Q: The target is ribosomal-protein-alanine N-acetyltransferase from a Thermoproteota archaeon: MPRVRRGRREDLEDIVRLELECFTSPYPPAFISYMLKSSTHTLLVCEVSGVTVGYAAGRIEGSRGHLLSICVSKRHRRRGLGRMLLKAMEEELKKKGAEEVYLEVREDNHAALSLYASAGYRQAGRIPWYYEDGCPAIVMRKSLKRMQAEPPQPPQADRLPPHLA

The starting minibinder is: MPEERNERLISEMMLLLFRIFKAAKFLNRLIRKLVRLYEEGKDDSEEFKKAREQYKEAMKVLAEVEAEFKETKREFLKNNGREELF

Folding the sequences together gives this model.
Amino acid sequence: MPRVRRGRREDLEDIVRLELECFTSPYPPAFISYMLKSSTHTLLVCEVSGVTVGYAAGRIEGSRGHLLSICVSKRHRRRGLGRMLLKAMEEELKKKGAEEVYLEVREDNHAALSLYASAGYRQAGRIPWYYEDGCPAIVMRKSLKRMQAEPPQPPQADRLPPHLA
Amino acid sequence: MPEERNERLISEMMLLLFRIFKAAKFLNRLIRKLVRLYEEGKDDSEEFKKAREQYKEAMKVLAEVEAEFKETKREFLKNNGREELF
Repeated sequence: MPRVRRGRREDLEDIVRLELECFTSPYPPAFISYMLKSSTHTLLVCEVSGVTVGYAAGRIEGSRGHLLSICVSKRHRRRGLGRMLLKAMEEELKKKGAEEVYLEVREDNHAALSLYASAGYRQAGRIPWYYEDGCPAIVMRKSLKRMQAEPPQPPQADRLPPHLA
Repeated sequence: MPEERNERLISEMMLLLFRIFKAAKFLNRLIRKLVRLYEEGKDDSEEFKKAREQYKEAMKVLAEVEAEFKETKREFLKNNGREELF
């Protein structure tokens, strides 16, 4: 049975491996180590039979949560584990006071775009030349309030600069 | 809480540095492509013109990220009463 739990410092090497597997420009190990120690960051790992097969990283920014990374090992994809990690992260960020979650995703990452759309995220912006190959980022956002399916909010983009992977 | 603000600003600076590294990697690829095409005598080609346009636009994005980093650094120093250290 898949299990999601808080990441610990002992998970550093597994998270670094997952970053290398999932991303062409993985976060440096020093940043991952910093996030594991930080009170404003939440790292979650997903285990299958005691093996770490995915992780997610998020940050609380006042009343906004920011999904920084989400990754599932290639062998374990398409089994709902990414959705499980995303849901768990949204719950953790909500506990920390988040009223919405936002993220940046490659415009050409159709699997991730579909995952976020099916999870209730909507496109809120686009940042040209965001990734190392020149690919734009799509900014996506989801309200965590019970009553809201918020439309894209262009005026808030002025106050909330897009600046993360 | 001051400690949470400091952690947020530190995290922000680290993430902006990561964006700067990504932009620098892309610019290096474009520079190598432009040099290669020039050495092959293809500096009038559409491929060269496109790469040059990409380089100019990527340089603008890099400047914007660097400016954001400087502003975040200034905020961090202001909050810690050490504007003159950096």

A: None of these binders has been made or tested, so every structure and binding effect is a prediction.

Q: Take isoleucine 10 to valine with leucine 15 to valine, in the binder's first helix. What do you predict for engagement?

A: The starting design has no reliable pose, so its contacts are unknown. Engagement is probably weaker. The mutant has no reliable pose either, leaving the loss unexplained. The start remains the baseline.

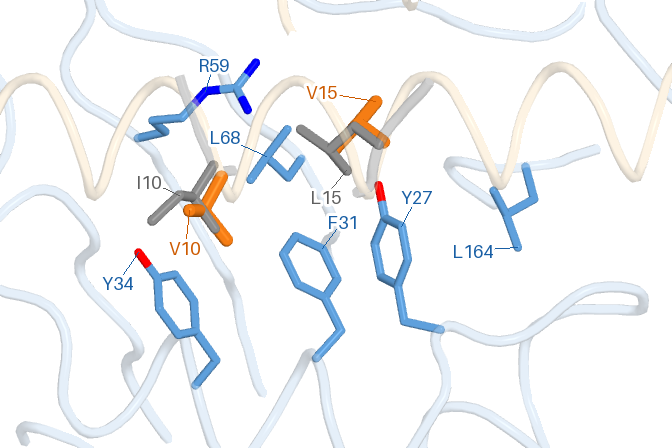
Isoleucine 10 to valine and leucine 15 to valine near target Tyr27, Phe31 and Tyr34, with old side chains gray, new ones orange and target residues blue. In every panel, a dashed line is a polar contact in that particular model; the description keeps to bonds found in a majority of the models.

Q: Where does glutamate 57 to leucine, in the second helix, stand against the baseline?

A: Behind it, by prediction. This trades a charge for a hydrophobic group, but with both poses uncertain, no contact explains the result.

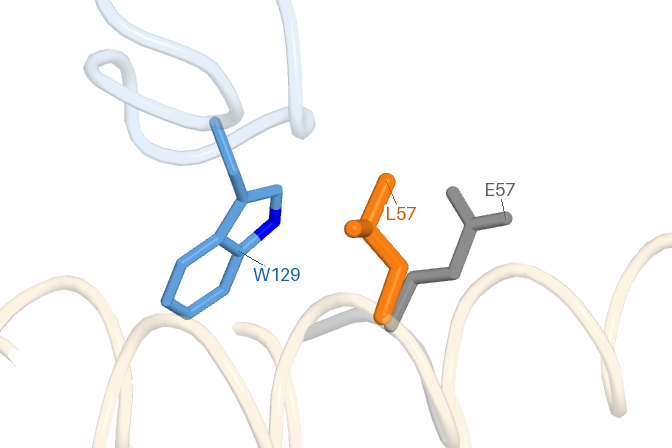
Glutamate 57 to leucine near target Trp129.

Q: How does methionine 13 to glutamine with arginine 19 to proline fare, both in the first helix?

A: It is predicted to fare worse, again without a dependable pose. Proline may disrupt the helix, though the two effects cannot be separated.

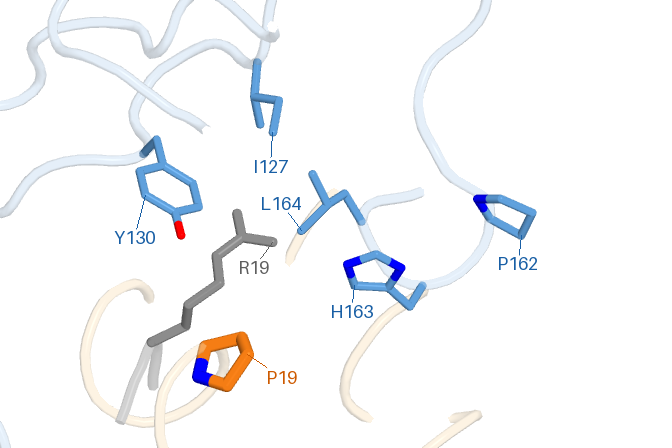
Arginine 19 to proline near target Tyr130, His163 and Leu164.

Q: Would you expect methionine 14 to phenylalanine, on the same helix, to help?

A: Yes, it should help. A credible pose appears, with the ring against Phe31 and Tyr34 on a target helix. Aromatic packing may help settle this previously unplaced binder. The mutant becomes the baseline.

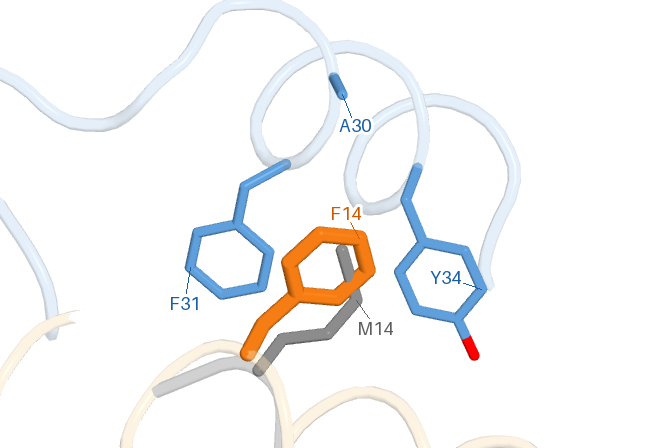
Methionine 14 to phenylalanine beside target Ala30, Phe31 and Tyr34.

Q: Binder Ala23 has no steady target contact. Would alanine 23 to serine leave binding unaffected?

A: No, predicted binding rises, and the mutation is kept. Serine makes no steady contact either, but binder Lys22 now meets target Tyr131, and binder Phe26 forms a backbone-to-backbone hydrogen bond with target Glu132. The benefit may come indirectly, from how the helix sits against that loop.

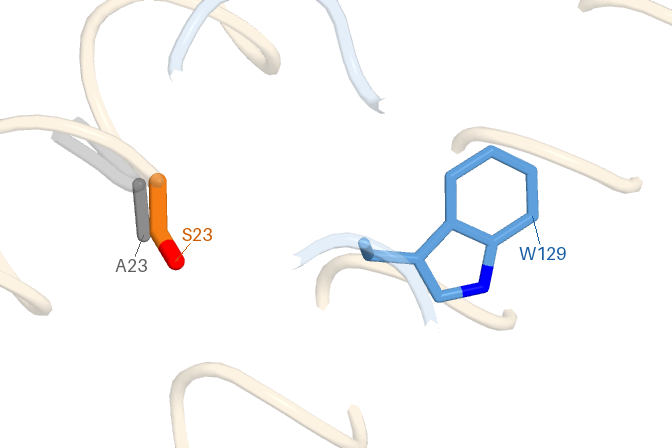
Alanine 23 to serine near target Trp129.

Q: Binder Glu68, in the second helix, also lacks steady contacts. Does glutamate 68 to glutamine tighten or loosen binding?

A: Seemingly neither, in the model. Glutamine also stays clear of the target, which may be why the charge matters little. The baseline stands.

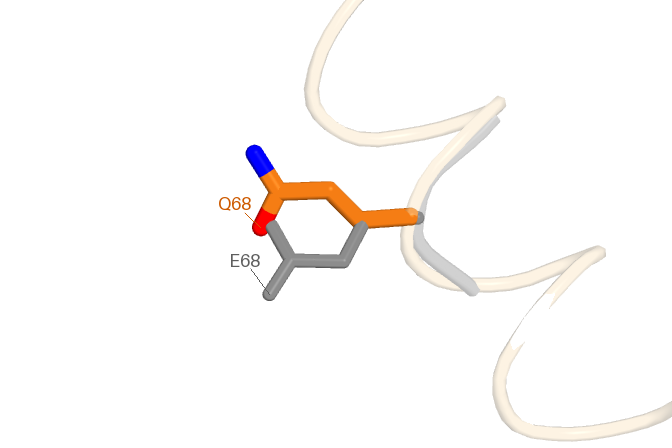
Glutamate 68 to glutamine, with no target residue close enough to show.

Q: Binder Phe18 lies against target Ser25, Pro26 and Tyr27, and binder Val61 against target Trp129. Predict the effect of phenylalanine 18 to histidine with valine 61 to phenylalanine.

A: Probably stronger engagement, and both are carried forward. Histidine still touches Ser25 and Tyr27 and adds a hydrogen bond to the Ser25 backbone, while phenylalanine offers Trp129 a broader surface. A polar ring may suit the loop's exposed backbone and an aromatic one the tryptophan, but neither can take sole credit.

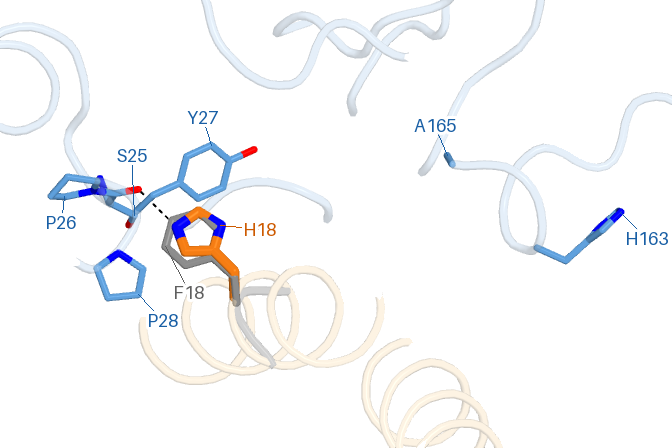
Phenylalanine 18 to histidine beside target Ser25, Pro26 and Tyr27.

Q: Binder Leu15 nestles against target Tyr27, Phe31 and Leu68, while binder Lys22 touches target Ser25, Tyr130, Tyr131 and Glu132. Where does leucine 15 to tryptophan with lysine 22 to glycine stand?

A: Far behind the baseline in predicted binding, with no reliable pose left. Tryptophan may overfill the leucine's space, while glycine removes a side chain spanning two target loops and tends to destabilize helices. Either could be responsible.

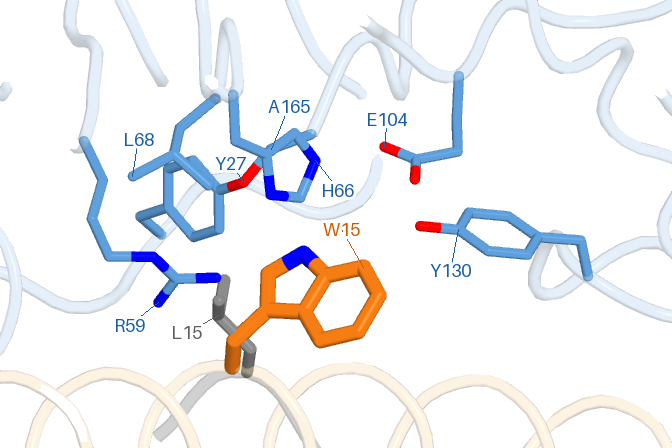
Leucine 15 to tryptophan near target Tyr27, Arg59 and Leu68.

Q: Binder Arg8 forms a salt bridge with Glu61 on a target strand. How does arginine 8 to leucine fare?

A: Better, in the prediction, and it becomes the baseline. Leucine loses the salt bridge but still rests against Glu61. An exposed charge pair may be worth little here, particularly with the target's positive Arg59 nearby.

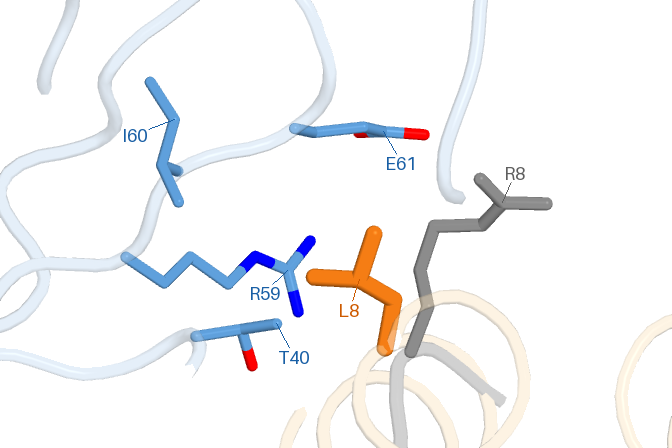
Arginine 8 to leucine beside target Arg59, Ile60 and Glu61.

Q: Binder Leu34 has no steady contact, and binder Gln54 touches target Trp129. Should leucine 34 to methionine with glutamine 54 to lysine help?

A: No, predicted engagement is about the same, so neither is kept. Methionine stays off the target, and lysine still touches Trp129, perhaps because either long side chain can lie along the ring. Binder Ser11 also picks up target Arg59, without evident benefit.

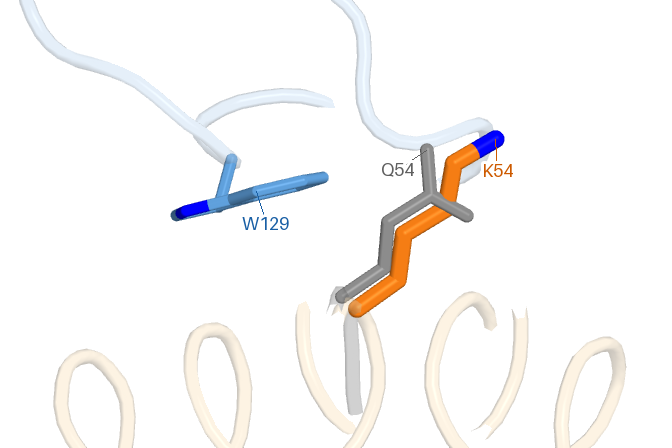
Glutamine 54 to lysine beside target Trp129.

Q: Binder Glu68 still has no steady partner. On this baseline, would glutamate 68 to glutamine leave binding unaffected?

A: Yes, essentially, by prediction. Glutamine finds no partner, and although binder Ser11 again meets target Arg59, the baseline stays.

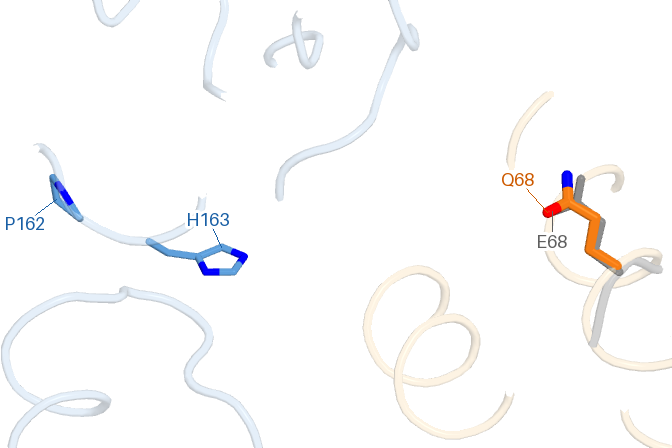
Glutamate 68 to glutamine near target Pro162 and His163.

Q: Does glutamate 68 to isoleucine tighten or loosen binding?

A: Neither, as modelled. The hydrophobic side chain makes no steady contact, so it presumably has no target surface to bury.

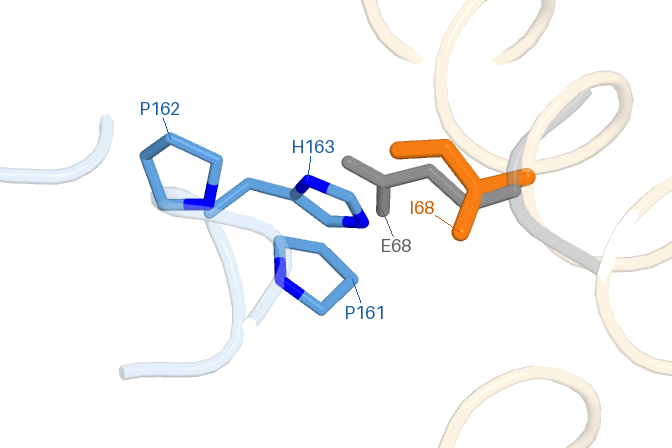
Glutamate 68 to isoleucine near target Pro161, Pro162 and His163.

Q: Binder Glu7 hydrogen-bonds to the target's Ser38, Ser39 and Thr40 loop, and through its backbone to target Tyr34. Predict the effect of glutamate 7 to proline.

A: Probably weaker engagement. Only the Tyr34 bond survives, and binder Glu4 also loses target Thr40. Proline cannot replace the carboxylate that gathers the loop's hydroxyl and backbone groups, which likely explains the loss. Glutamate stays.

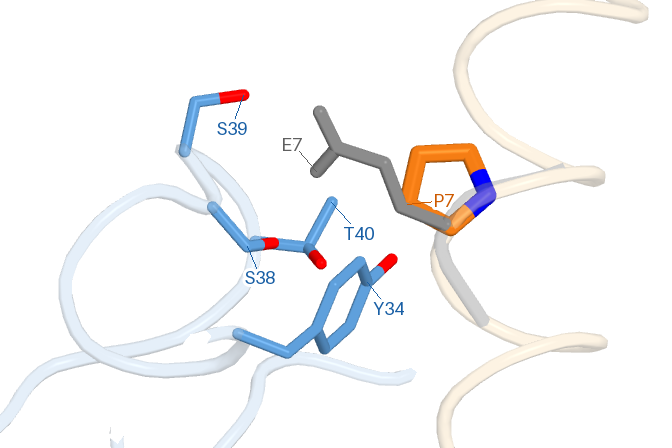
Glutamate 7 to proline beside target Tyr34, Ser38, Ser39 and Thr40.

Q: Where does glutamate 68 to lysine stand, reversing the charge of that unpartnered binder residue?

A: Level with the baseline, by prediction. Lysine makes no steady contact either, so charge here seems unimportant.

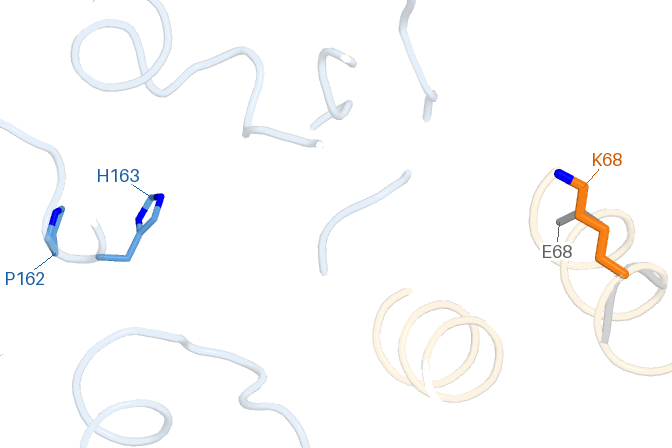
Glutamate 68 to lysine near target Pro162 and His163.

Q: Binder Arg19 leans on target Tyr130, while binder Glu68 remains free. How does arginine 19 to glutamine with glutamate 68 to glutamine fare?

A: It is expected to fare better, and both enter the baseline. Binder Gln19 keeps Tyr130, hydrogen-bonds to its backbone and touches target Leu164. Binder Gln68 now hydrogen-bonds to the backbone of target Pro161 and Pro162. Binder Glu12 gains target His163, while binder Ala58 loses target Trp129.

Since glutamate 68 to glutamine alone changes little on the same baseline, the mutation at 19 appears necessary. Its shorter, neutral side chain may let the target's tail settle closer, though the two glutamines could be cooperating.

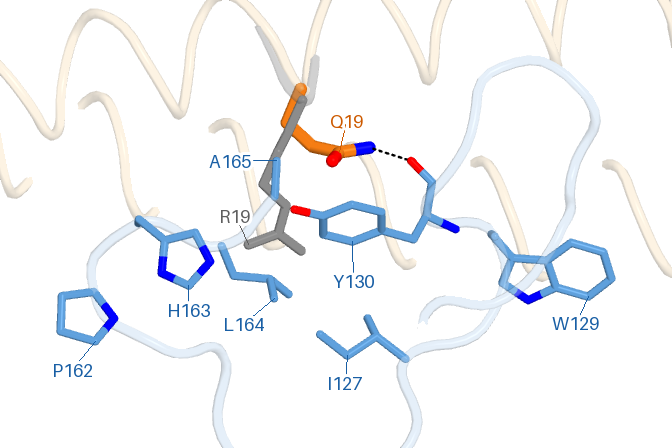
Arginine 19 to glutamine among target Tyr130, His163 and Leu164.

Q: Binder Glu12 forms a salt bridge with target Arg59, touches target Pro162 and His163, and hydrogen-bonds to the His163 backbone. Binder Lys60 has no steady contact. Would you expect glutamate 12 to aspartate with lysine 60 to alanine to help?

A: No, predicted engagement hardly moves, and neither is kept. Aspartate retains the salt bridge and still touches His163, but loses Pro162 and the backbone bond. Binder Ala60 stays off the target, while Ala58 regains target Trp129. Preserving the charge pair may be enough.

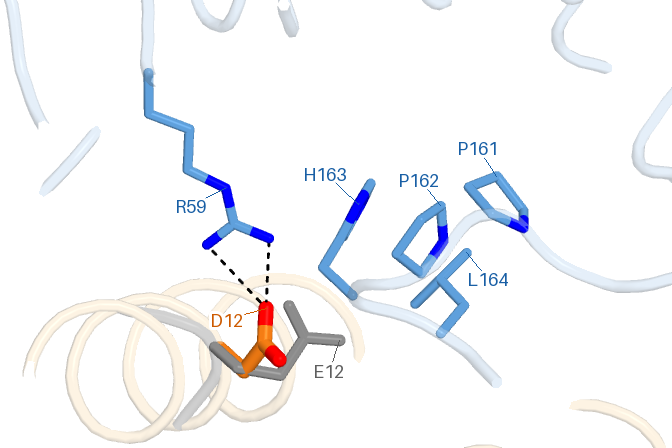
Glutamate 12 to aspartate beside target Arg59, Pro162 and His163.

Q: Binder Phe14 covers target Ala30, Phe31 and Tyr34. Would reverting phenylalanine 14 to methionine leave binding unaffected?

A: Yes, predicted binding is essentially unchanged, so the baseline stays. Methionine keeps Phe31 and Tyr34 but not Ala30. Binder Leu16 gains target Leu164, and binder Glu12 loses its bond to the target's His163 backbone. The ring's earlier advantage apparently fades once other contacts hold the pose.

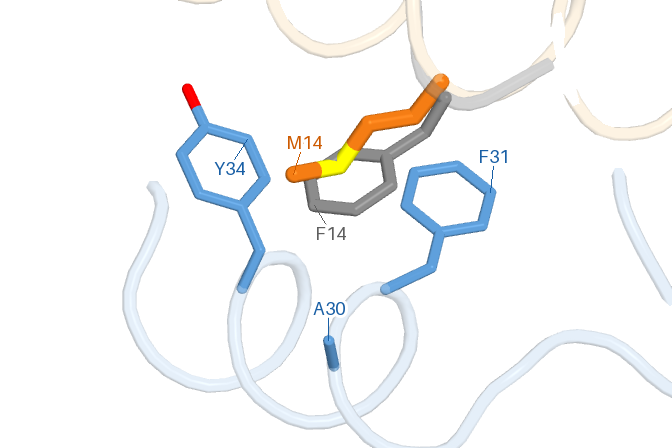
Phenylalanine 14 to methionine beside target Ala30, Phe31 and Tyr34.

Q: Which design is best overall?

A: The baseline carrying Leu8, Phe14, His18, Gln19, Ser23, Phe61 and Gln68. It has a confident modelled interface and is predicted to bind far better than the start. Its sequence is: MPEERNELLISEMFLLLHQIFKSAKFLNRLIRKLVRLYEEGKDDSEEFKKAREQYKEAMKFLAEVEAQFKETKREFLKNNGREELF

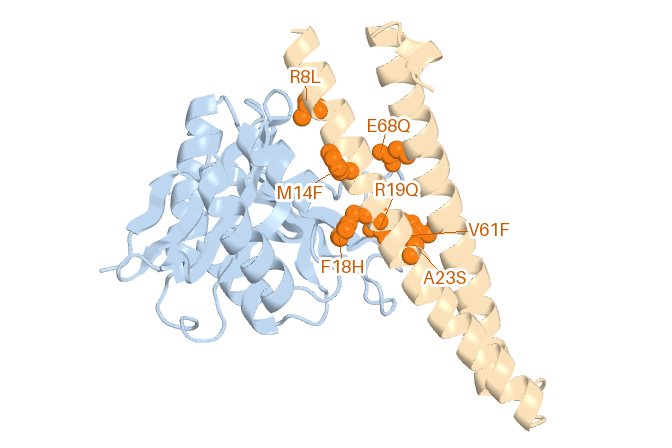
The final complex, with the target pale blue, the binder pale orange and side chains that differ from the start as orange spheres.

Q: What does this target want from a binder?

A: The predictions favor a first helix with a hydrophobic center and polar anchors around it. Binder positions 14 and 15 cover the target's Tyr27, Phe31 and Tyr34, with phenylalanine at 14, or methionine once the pose is established, and leucine at 15. Glutamate at 7 holds the target's Ser38 to Thr40 loop, an acid at 12 pairs with target Arg59, and leucine beats arginine at 8.

The favored design also has histidine at 18 and glutamines at 19 and 68 bonding to target backbone, though these gains come from paired mutations. Binder Lys22 and Phe26 meet the loop around target Glu132, apparently helped by serine at 23, and binder Phe61 lies against target Ile127, Trp129 and Leu160.

The predictions argue against proline at 7 and, in the starting design, leucine at 57. With less certainty, because each comes paired with another mutation, they also disfavor proline at 19, glycine at 22, and valine or tryptophan at 15. Changing position 68 alone offers little.